The binder, an antibody Fv, covered a largely helical surface of a sigma-70 family RNA polymerase sigma factor from Bacillota, where a leucine-rich patch lay beside polar and charged residues. All structures and binding outcomes here were predicted, with no affinity measurements behind them.

Target sequence: MIYSNEEIELTLNLYSIAKSHIDKLNQKKQIERLEDFNKYEKNDYLYYLHIISIVNNWVKELLPDELEIITLRNFEKMSFDLISIHVGYANHSSIIRKYRKIIDKVRKMNDE

Starting design: VH: EVQLVESGGGLVQPGGSLRLSCAASGFIINYETMNWVRQAPGKGLEWVGEIRYKPKTDTTHYAESVKGRFTISRDDSKNSLYLQMNSLKTEDTAVYYCAREIRERLAKNSILLDFDPWGQGTTVTVSS VL: DIVMTQTPLSLSVTPGQPASISCKSSQSLLYSWGNTYLNWVLQKPGQSPQRLIYEVSNRASGVPDRFSGSGSGTDFTLKISRVEAEDVGVYYCMQTDTYLTFGQGTKLEIK

Here is the predicted structure of the unmutated complex.
Amino acid sequence: MIYSNEEIELTLNLYSIAKSHIDKLNQKKQIERLEDFNKYEKNDYLYYLHIISIVNNWVKELLPDELEIITLRNFEKMSFDLISIHVGYANHSSIIRKYRKIIDKVRKMNDE
Amino acid sequence: EVQLVESGGGLVQPGGSLRLSCAASGFIINYETMNWVRQAPGKGLEWVGEIRYKPKTDTTHYAESVKGRFTISRDDSKNSLYLQMNSLKTEDTAVYYCAREIRERLAKNSILLDFDPWGQGTTVTVSS
Amino acid sequence: DIVMTQTPLSLSVTPGQPASISCKSSQSLLYSWGNTYLNWVLQKPGQSPQRLIYEVSNRASGVPDRFSGSGSGTDFTLKISRVEAEDVGVYYCMQTDTYLTFGQGTKLEIK
């Protein structure tokens, strides 16, 4: 499957949202079986599982410093200025360059 | 609530074939990374292979000892994982377990990479 | 392929005494920034494997604090501060970074 860098970023940005929604739907599932979900609930559940699964596969291939940047930027929605301070870079331009390389690395995982 | 149950083991002659099943409950198997692990009698655990979710198609990887002979697949409609074993050898005699890989973020720079649950196992005996 | 080597392969311990199990990998499991996917599993008699320790030193849910893990690079250790009868079984180290590779296992018995 071929993704653009923008699609990779969008998917990464959805990860925390998808996990939150799955947690809510799993609470409902403890009371009801998946077959008992209406059509929209089932489609949402499968969509969020899809997002979680592909992001989990991507982050397994990242180095710890790369995963930290993705976590802070895409999962926790931190600004690049704050990330650069948090991870000890001299300025946010350096963190943006690193981040762009990480996104390109993830995109290339999908070119197989 | 979350369970894996293997089945399909039995006695088979060398050169024969057998298909193992692993039924999942409490989660949807098609979105998980699933593994087969075997244990020869009186021996330790040995990884057999994995199936990893990819949109439209899955990705599989195998131990060198089984590559070309074993195939991992799964069926969304039955929420089940399969191991098709062909050209069986006596050294394939083992208890076969399926296991779900759990991948969760632990901290900002680390992930949990472990296996839970494991199935109870199903026994394959390859003997003349 | 990464080879995981455990020592000892068998251990007989008096209840209440400590136990220690070593695991060595053929390649360093240390990446530059600290993640090491070295786990321990326990297989109790007649049971399937169960989680014990993940990422070198973290106890899985429900694992008593008498179990501890340590190590880095290629050398890892599982310690039990006071062995109890319920601890009998076979302990495996495993690496989970590049697929999955197990040590040979260490059988713990009560003397």

Numbering is sequential along each chain. Binder residues are marked heavy or light, and all others belong to the target. Each variant was made from and compared with the reference, the best design so far, which was initially the starting design.

## Variant 1: heavy Y31P, light W33N

With heavy Y31P in CDR-H1 and light W33N in CDR-L1, computed binding went down. Heavy Y31 had rested against L46, L49 and H50, and light W33 against P64 and D65. The variant could not be placed reliably on the target. Losing either aromatic ring could have been responsible, as could the backbone constraint of proline.

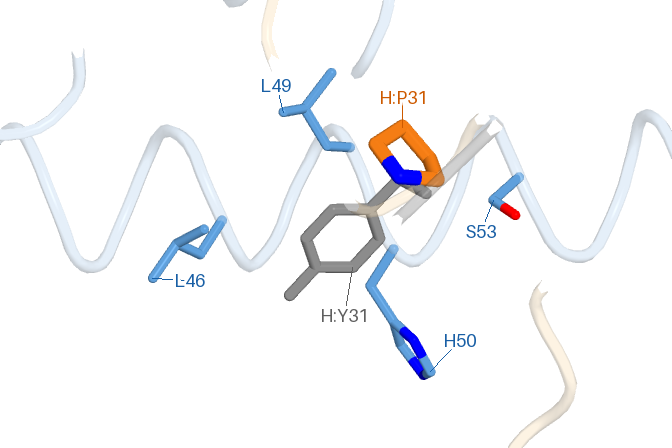
Heavy Y31P is shown with the old side chain in gray, the new one in orange, and target L46, L49, H50 and S53 in blue. In every panel, a dashed line is a polar contact in that particular model; some don't hold up in repeat predictions, and the text doesn't count them.

## Variant 2: heavy K108D

Heavy K108D in CDR-H3 weakened the modelled interaction. The lysine had contacted L72 and H86, while its backbone hydrogen-bonded to T71 and the backbone of E68. No dependable pose emerged, but a short acidic side chain near E68 may have been repelled.

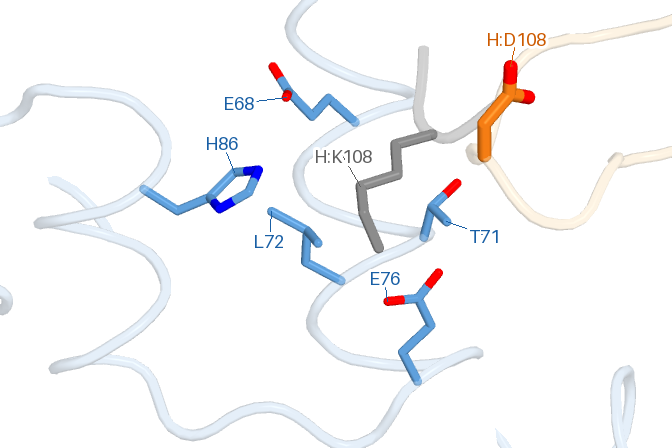
Heavy K108D is overlaid on the reference pose beside target E68, T71, L72 and H86.

## Variant 3: heavy R105L

The predicted effect of heavy R105L in CDR-H3 was negative. The arginine had no consistent partner on the target and the leucine's placement was uncertain, so the contacts did not explain the result.

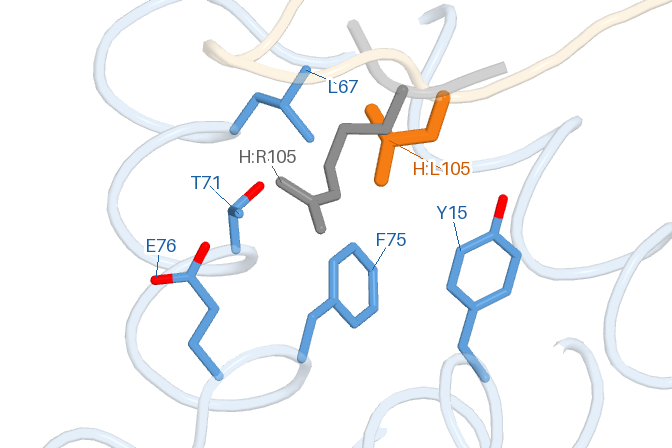
Heavy R105L appears with target Y15, T71, F75 and E76.

## Variant 4: heavy Y31V

The variant carrying heavy Y31V was predicted to bind worse. Besides covering L46, L49 and H50, the tyrosine had hydrogen-bonded to S53 through its backbone. The new geometry was unresolved, but valine, although hydrophobic, was probably too small to span this patch.

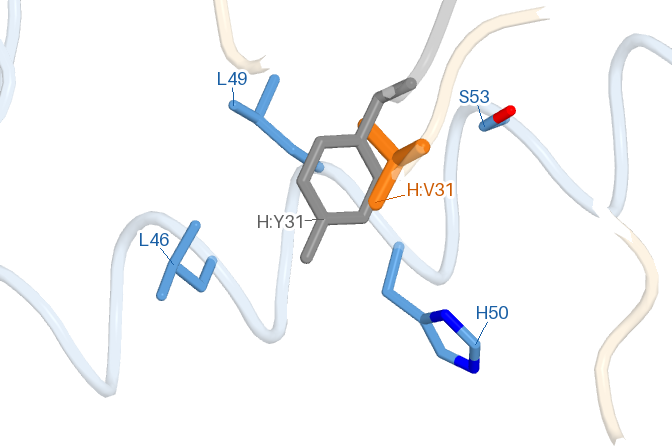
Heavy Y31V is drawn with target L46, L49, H50 and S53.

## Variant 5: heavy R52G

Heavy R52G in CDR-H2 lowered computed binding. The arginine had lain against N57 and formed a salt bridge with E61, despite the nearby positive charge of K60. The variant had no clear pose, but removing the side chain presumably cost more in attraction than it relieved in repulsion.

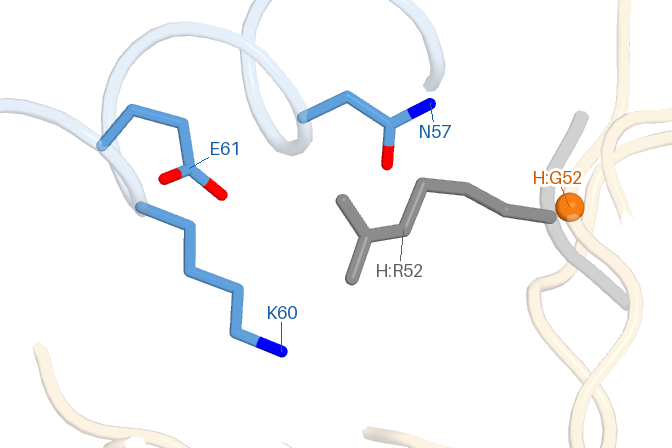
Heavy R52G is laid onto the reference pose near target N57, K60 and E61.

## Variant 6: heavy Y53F

After heavy Y53F in CDR-H2, the modelled interaction got weaker. The tyrosine had sat against H50, S53 and I54 and hydrogen-bonded to H50. Phenylalanine lacks only the hydroxyl, which suggested that this bond mattered, although the new contacts could not be established.

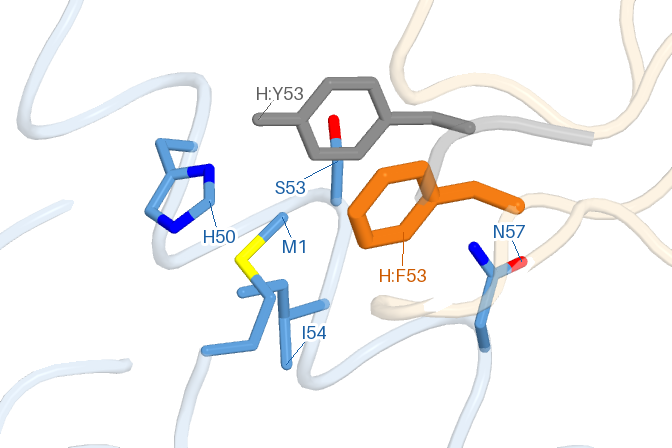
Heavy Y53F is shown among target H50, S53, I54 and N57.

## Variant 7: heavy G26W

Heavy G26W in CDR-H1 had a negative predicted effect. Contacts gave no explanation, as the glycine had made no persistent ones and the variant's pose was uncertain. The loop may have needed glycine's small size or backbone freedom.

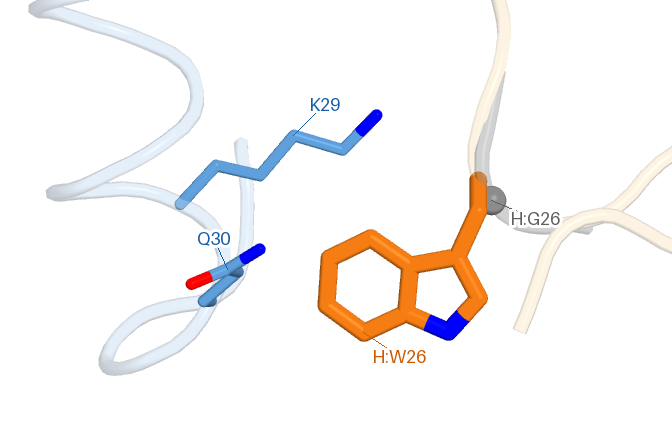
Heavy G26W is superimposed on the reference pose with target K29 and Q30.

## Variant 8: light Y31S

For light Y31S in CDR-L1, computed binding fell. The tyrosine had only grazed P64, and the serine could not be positioned reliably. So slight a contact explained little, though the ring may have supported neighbouring binder residues.

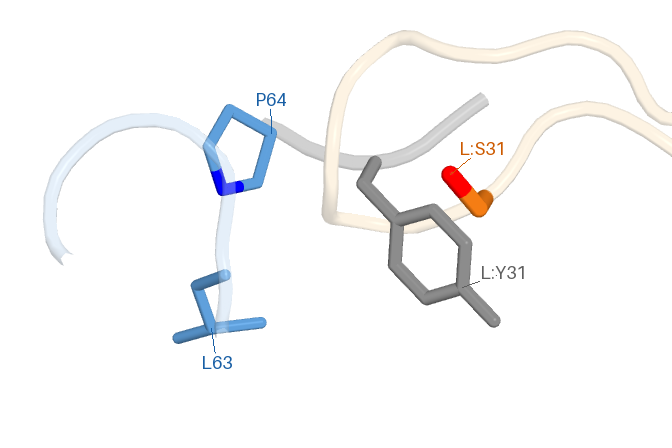
Light Y31S appears beside target L63 and P64.

## Variant 9: heavy R52L, heavy R105K

Combining heavy R52L and heavy R105K gave a variant predicted to bind worse. Leucine could not retain the salt bridge from heavy R52 to E61, whereas lysine preserved the charge at a position with no regular target contact. The lost bridge was a plausible cause, but the pose was unresolved and neither mutation was tested alone.

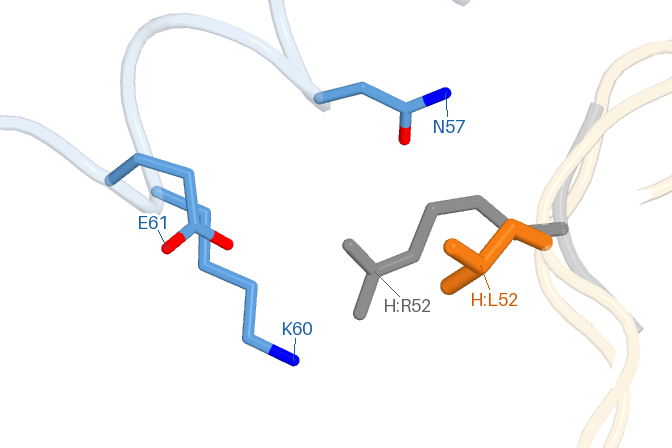
Heavy R52L is overlaid on the reference pose with target N57, K60 and E61.

## Variant 10: heavy R103D

Heavy R103D in CDR-H3 made the modelled interaction weaker. The arginine had leaned on N56 close to K60, so reversing its charge might have seemed favorable. No trustworthy pose resulted, and the short aspartate may have lost packing that charge attraction could not replace.

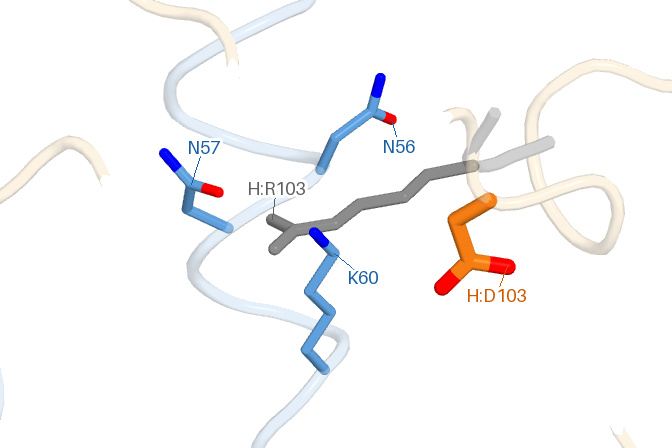
Heavy R103D is drawn near target N56, N57 and K60.

## Variant 11: heavy F27A, heavy T33D

When heavy F27A and heavy T33D were paired in CDR-H1, computed binding went down. The phenylalanine had no lasting target contact, and the threonine only brushed N57. With the variant's placement also in doubt, the contacts implicated neither mutation.

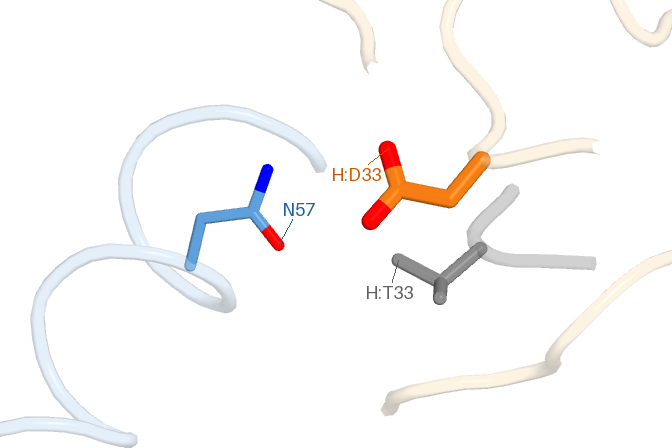
Heavy T33D is shown next to target N57.

## Variant 12: heavy R103F, heavy K108L

With heavy R103F and heavy K108L in CDR-H3, the modelled interaction got much stronger. Phenylalanine kept the contact with N56, added packing against V59 and K60, and removed a positive charge beside K60. Leucine lay against E68 and T71, in place of the lysine's backbone hydrogen bonds and its contacts with L72 and H86.

Elsewhere, heavy E104 gained a salt bridge with K19, and heavy K54 exchanged its salt bridge with E112 for a hydrogen bond to that residue's backbone. Nonpolar packing and reduced repulsion probably contributed, but the gain could not be assigned to either mutation. Both were carried forward in the new reference.

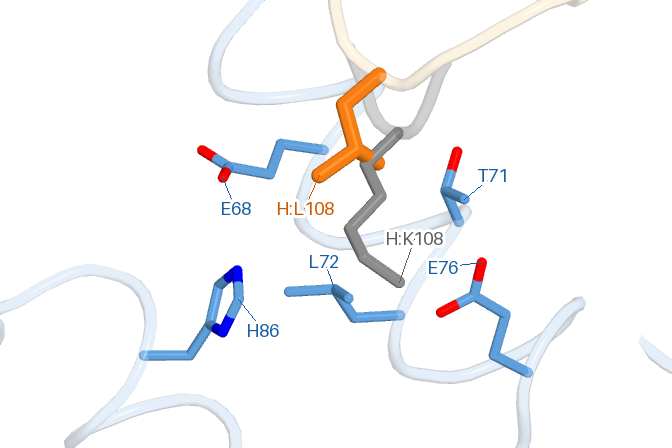
Heavy K108L appears with target E68, T71, L72 and H86.

## Variant 13: heavy F27N, heavy L108I

The variant with heavy F27N and heavy L108I was predicted to bind far worse. Asparagine hydrogen-bonded to K29, which the phenylalanine had scarcely reached. Isoleucine kept the contacts with E68 and T71 and added a backbone hydrogen bond to T71. However, heavy Y53 lost its packing against S53, and heavy E104 its salt bridge with K19. One or both mutations may have shifted the loops at a cost that outweighed the new bonds. Neither was kept.

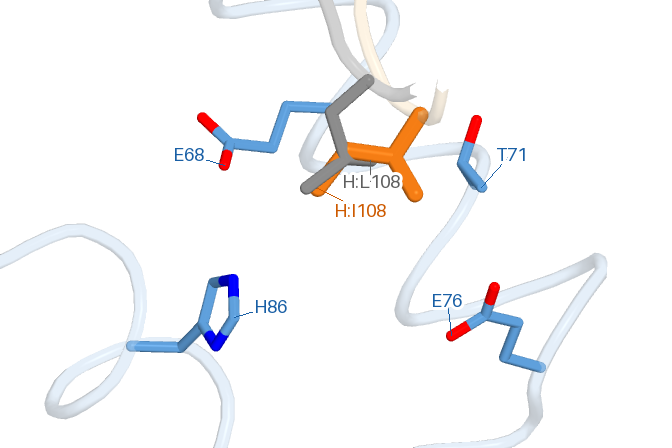
Heavy L108I is drawn with target E68, T71, E76 and H86.

## Variant 14: heavy R105I

Heavy R105I raised computed binding. In the current reference, unlike the starting design, the arginine had contacted T71 and formed a salt bridge with E76. Isoleucine instead settled against Y15 and F75, suggesting that covering these aromatic rings was worth more than the charge pair. The opposite result with leucine in variant 3 could have reflected its different branching or the different CDR-H3 around it. This variant became the reference.

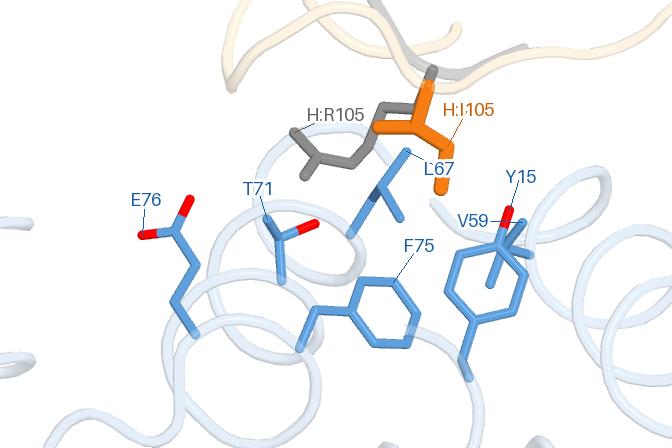
Heavy R105I is shown among target Y15, T71, F75 and E76.

## Variant 15: heavy E104D

Heavy E104D in CDR-H3 left computed binding about the same. The shorter aspartate retained the salt bridge with K19, so either acid appeared to serve. Heavy I105 lost contact with Y15 while heavy R52 was no longer close to K60, changes that may have offset each other. The reference kept its glutamate.

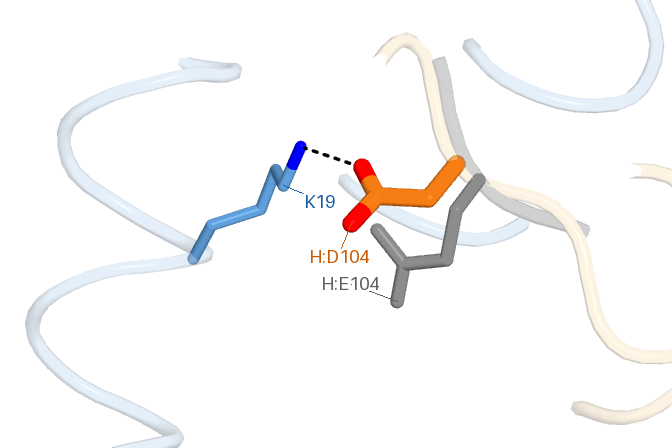
Heavy E104D appears beside target K19.

## Variant 16: heavy Y31D, heavy P55V

The predicted effect of heavy Y31D in CDR-H1 with heavy P55V in CDR-H2 was strongly negative. The tyrosine had covered L46, L49 and H50, and the proline H50 and I54. No reliable complex was obtained. A charge on the leucine patch was probably unfavorable, but replacing proline could also have loosened CDR-H2. The reference was unchanged.

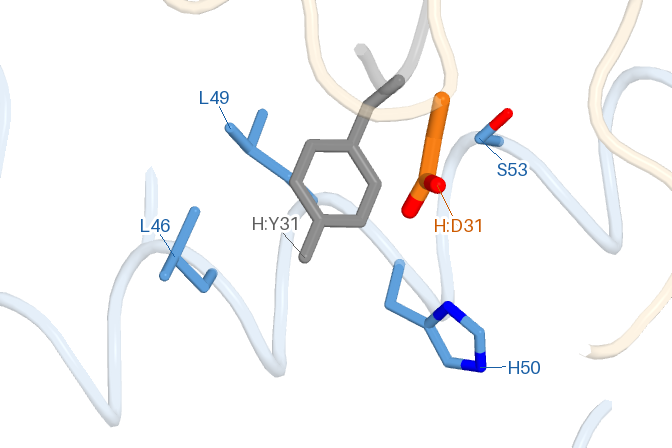
Heavy Y31D is drawn with target L46, L49, H50 and S53.

## Final design and target preferences

The best design was variant 14, carrying heavy R103F, heavy R105I and heavy K108L. It was predicted to bind far better than the starting design, with moderate confidence in the modelled interface.

Final sequence: VH: EVQLVESGGGLVQPGGSLRLSCAASGFIINYETMNWVRQAPGKGLEWVGEIRYKPKTDTTHYAESVKGRFTISRDDSKNSLYLQMNSLKTEDTAVYYCAREIFEILALNSILLDFDPWGQGTTVTVSS VL: DIVMTQTPLSLSVTPGQPASISCKSSQSLLYSWGNTYLNWVLQKPGQSPQRLIYEVSNRASGVPDRFSGSGSGTDFTLKISRVEAEDVGVYYCMQTDTYLTFGQGTKLEIK

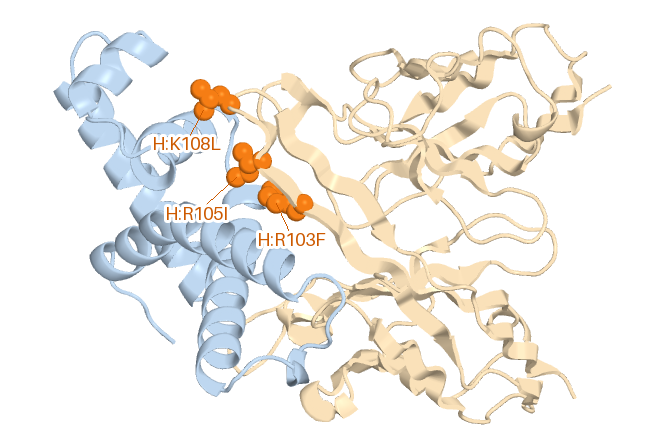
The whole final complex is shown with the target in pale blue, the binder in pale orange, and side chains that differ from the start as orange spheres.

The predictions favored a CDR-H3 that combined nonpolar packing with acids facing target lysines. Heavy F103 lay against N56, V59 and K60, heavy I105 against Y15 and F75, heavy L108 against T71 and L72, and heavy I111 against L67, although heavy F103 and heavy L108 were only introduced as a pair. Heavy E101 paired with K60, and either acid at heavy position 104 reached K19.

Elsewhere, the predictions favored keeping the ring of heavy Y31 over L46 and L49, the hydroxyl of heavy Y53 at H50, and the positive charge of heavy R52 beside E61. Heavy I28, heavy P55 and light W33 supplied further packing but were not tested individually. The models argued against small side chains at heavy positions 31 and 52, aspartate at heavy positions 103 and 108, and assuming that residues with little target contact, such as heavy G26 and light Y31, were free to change.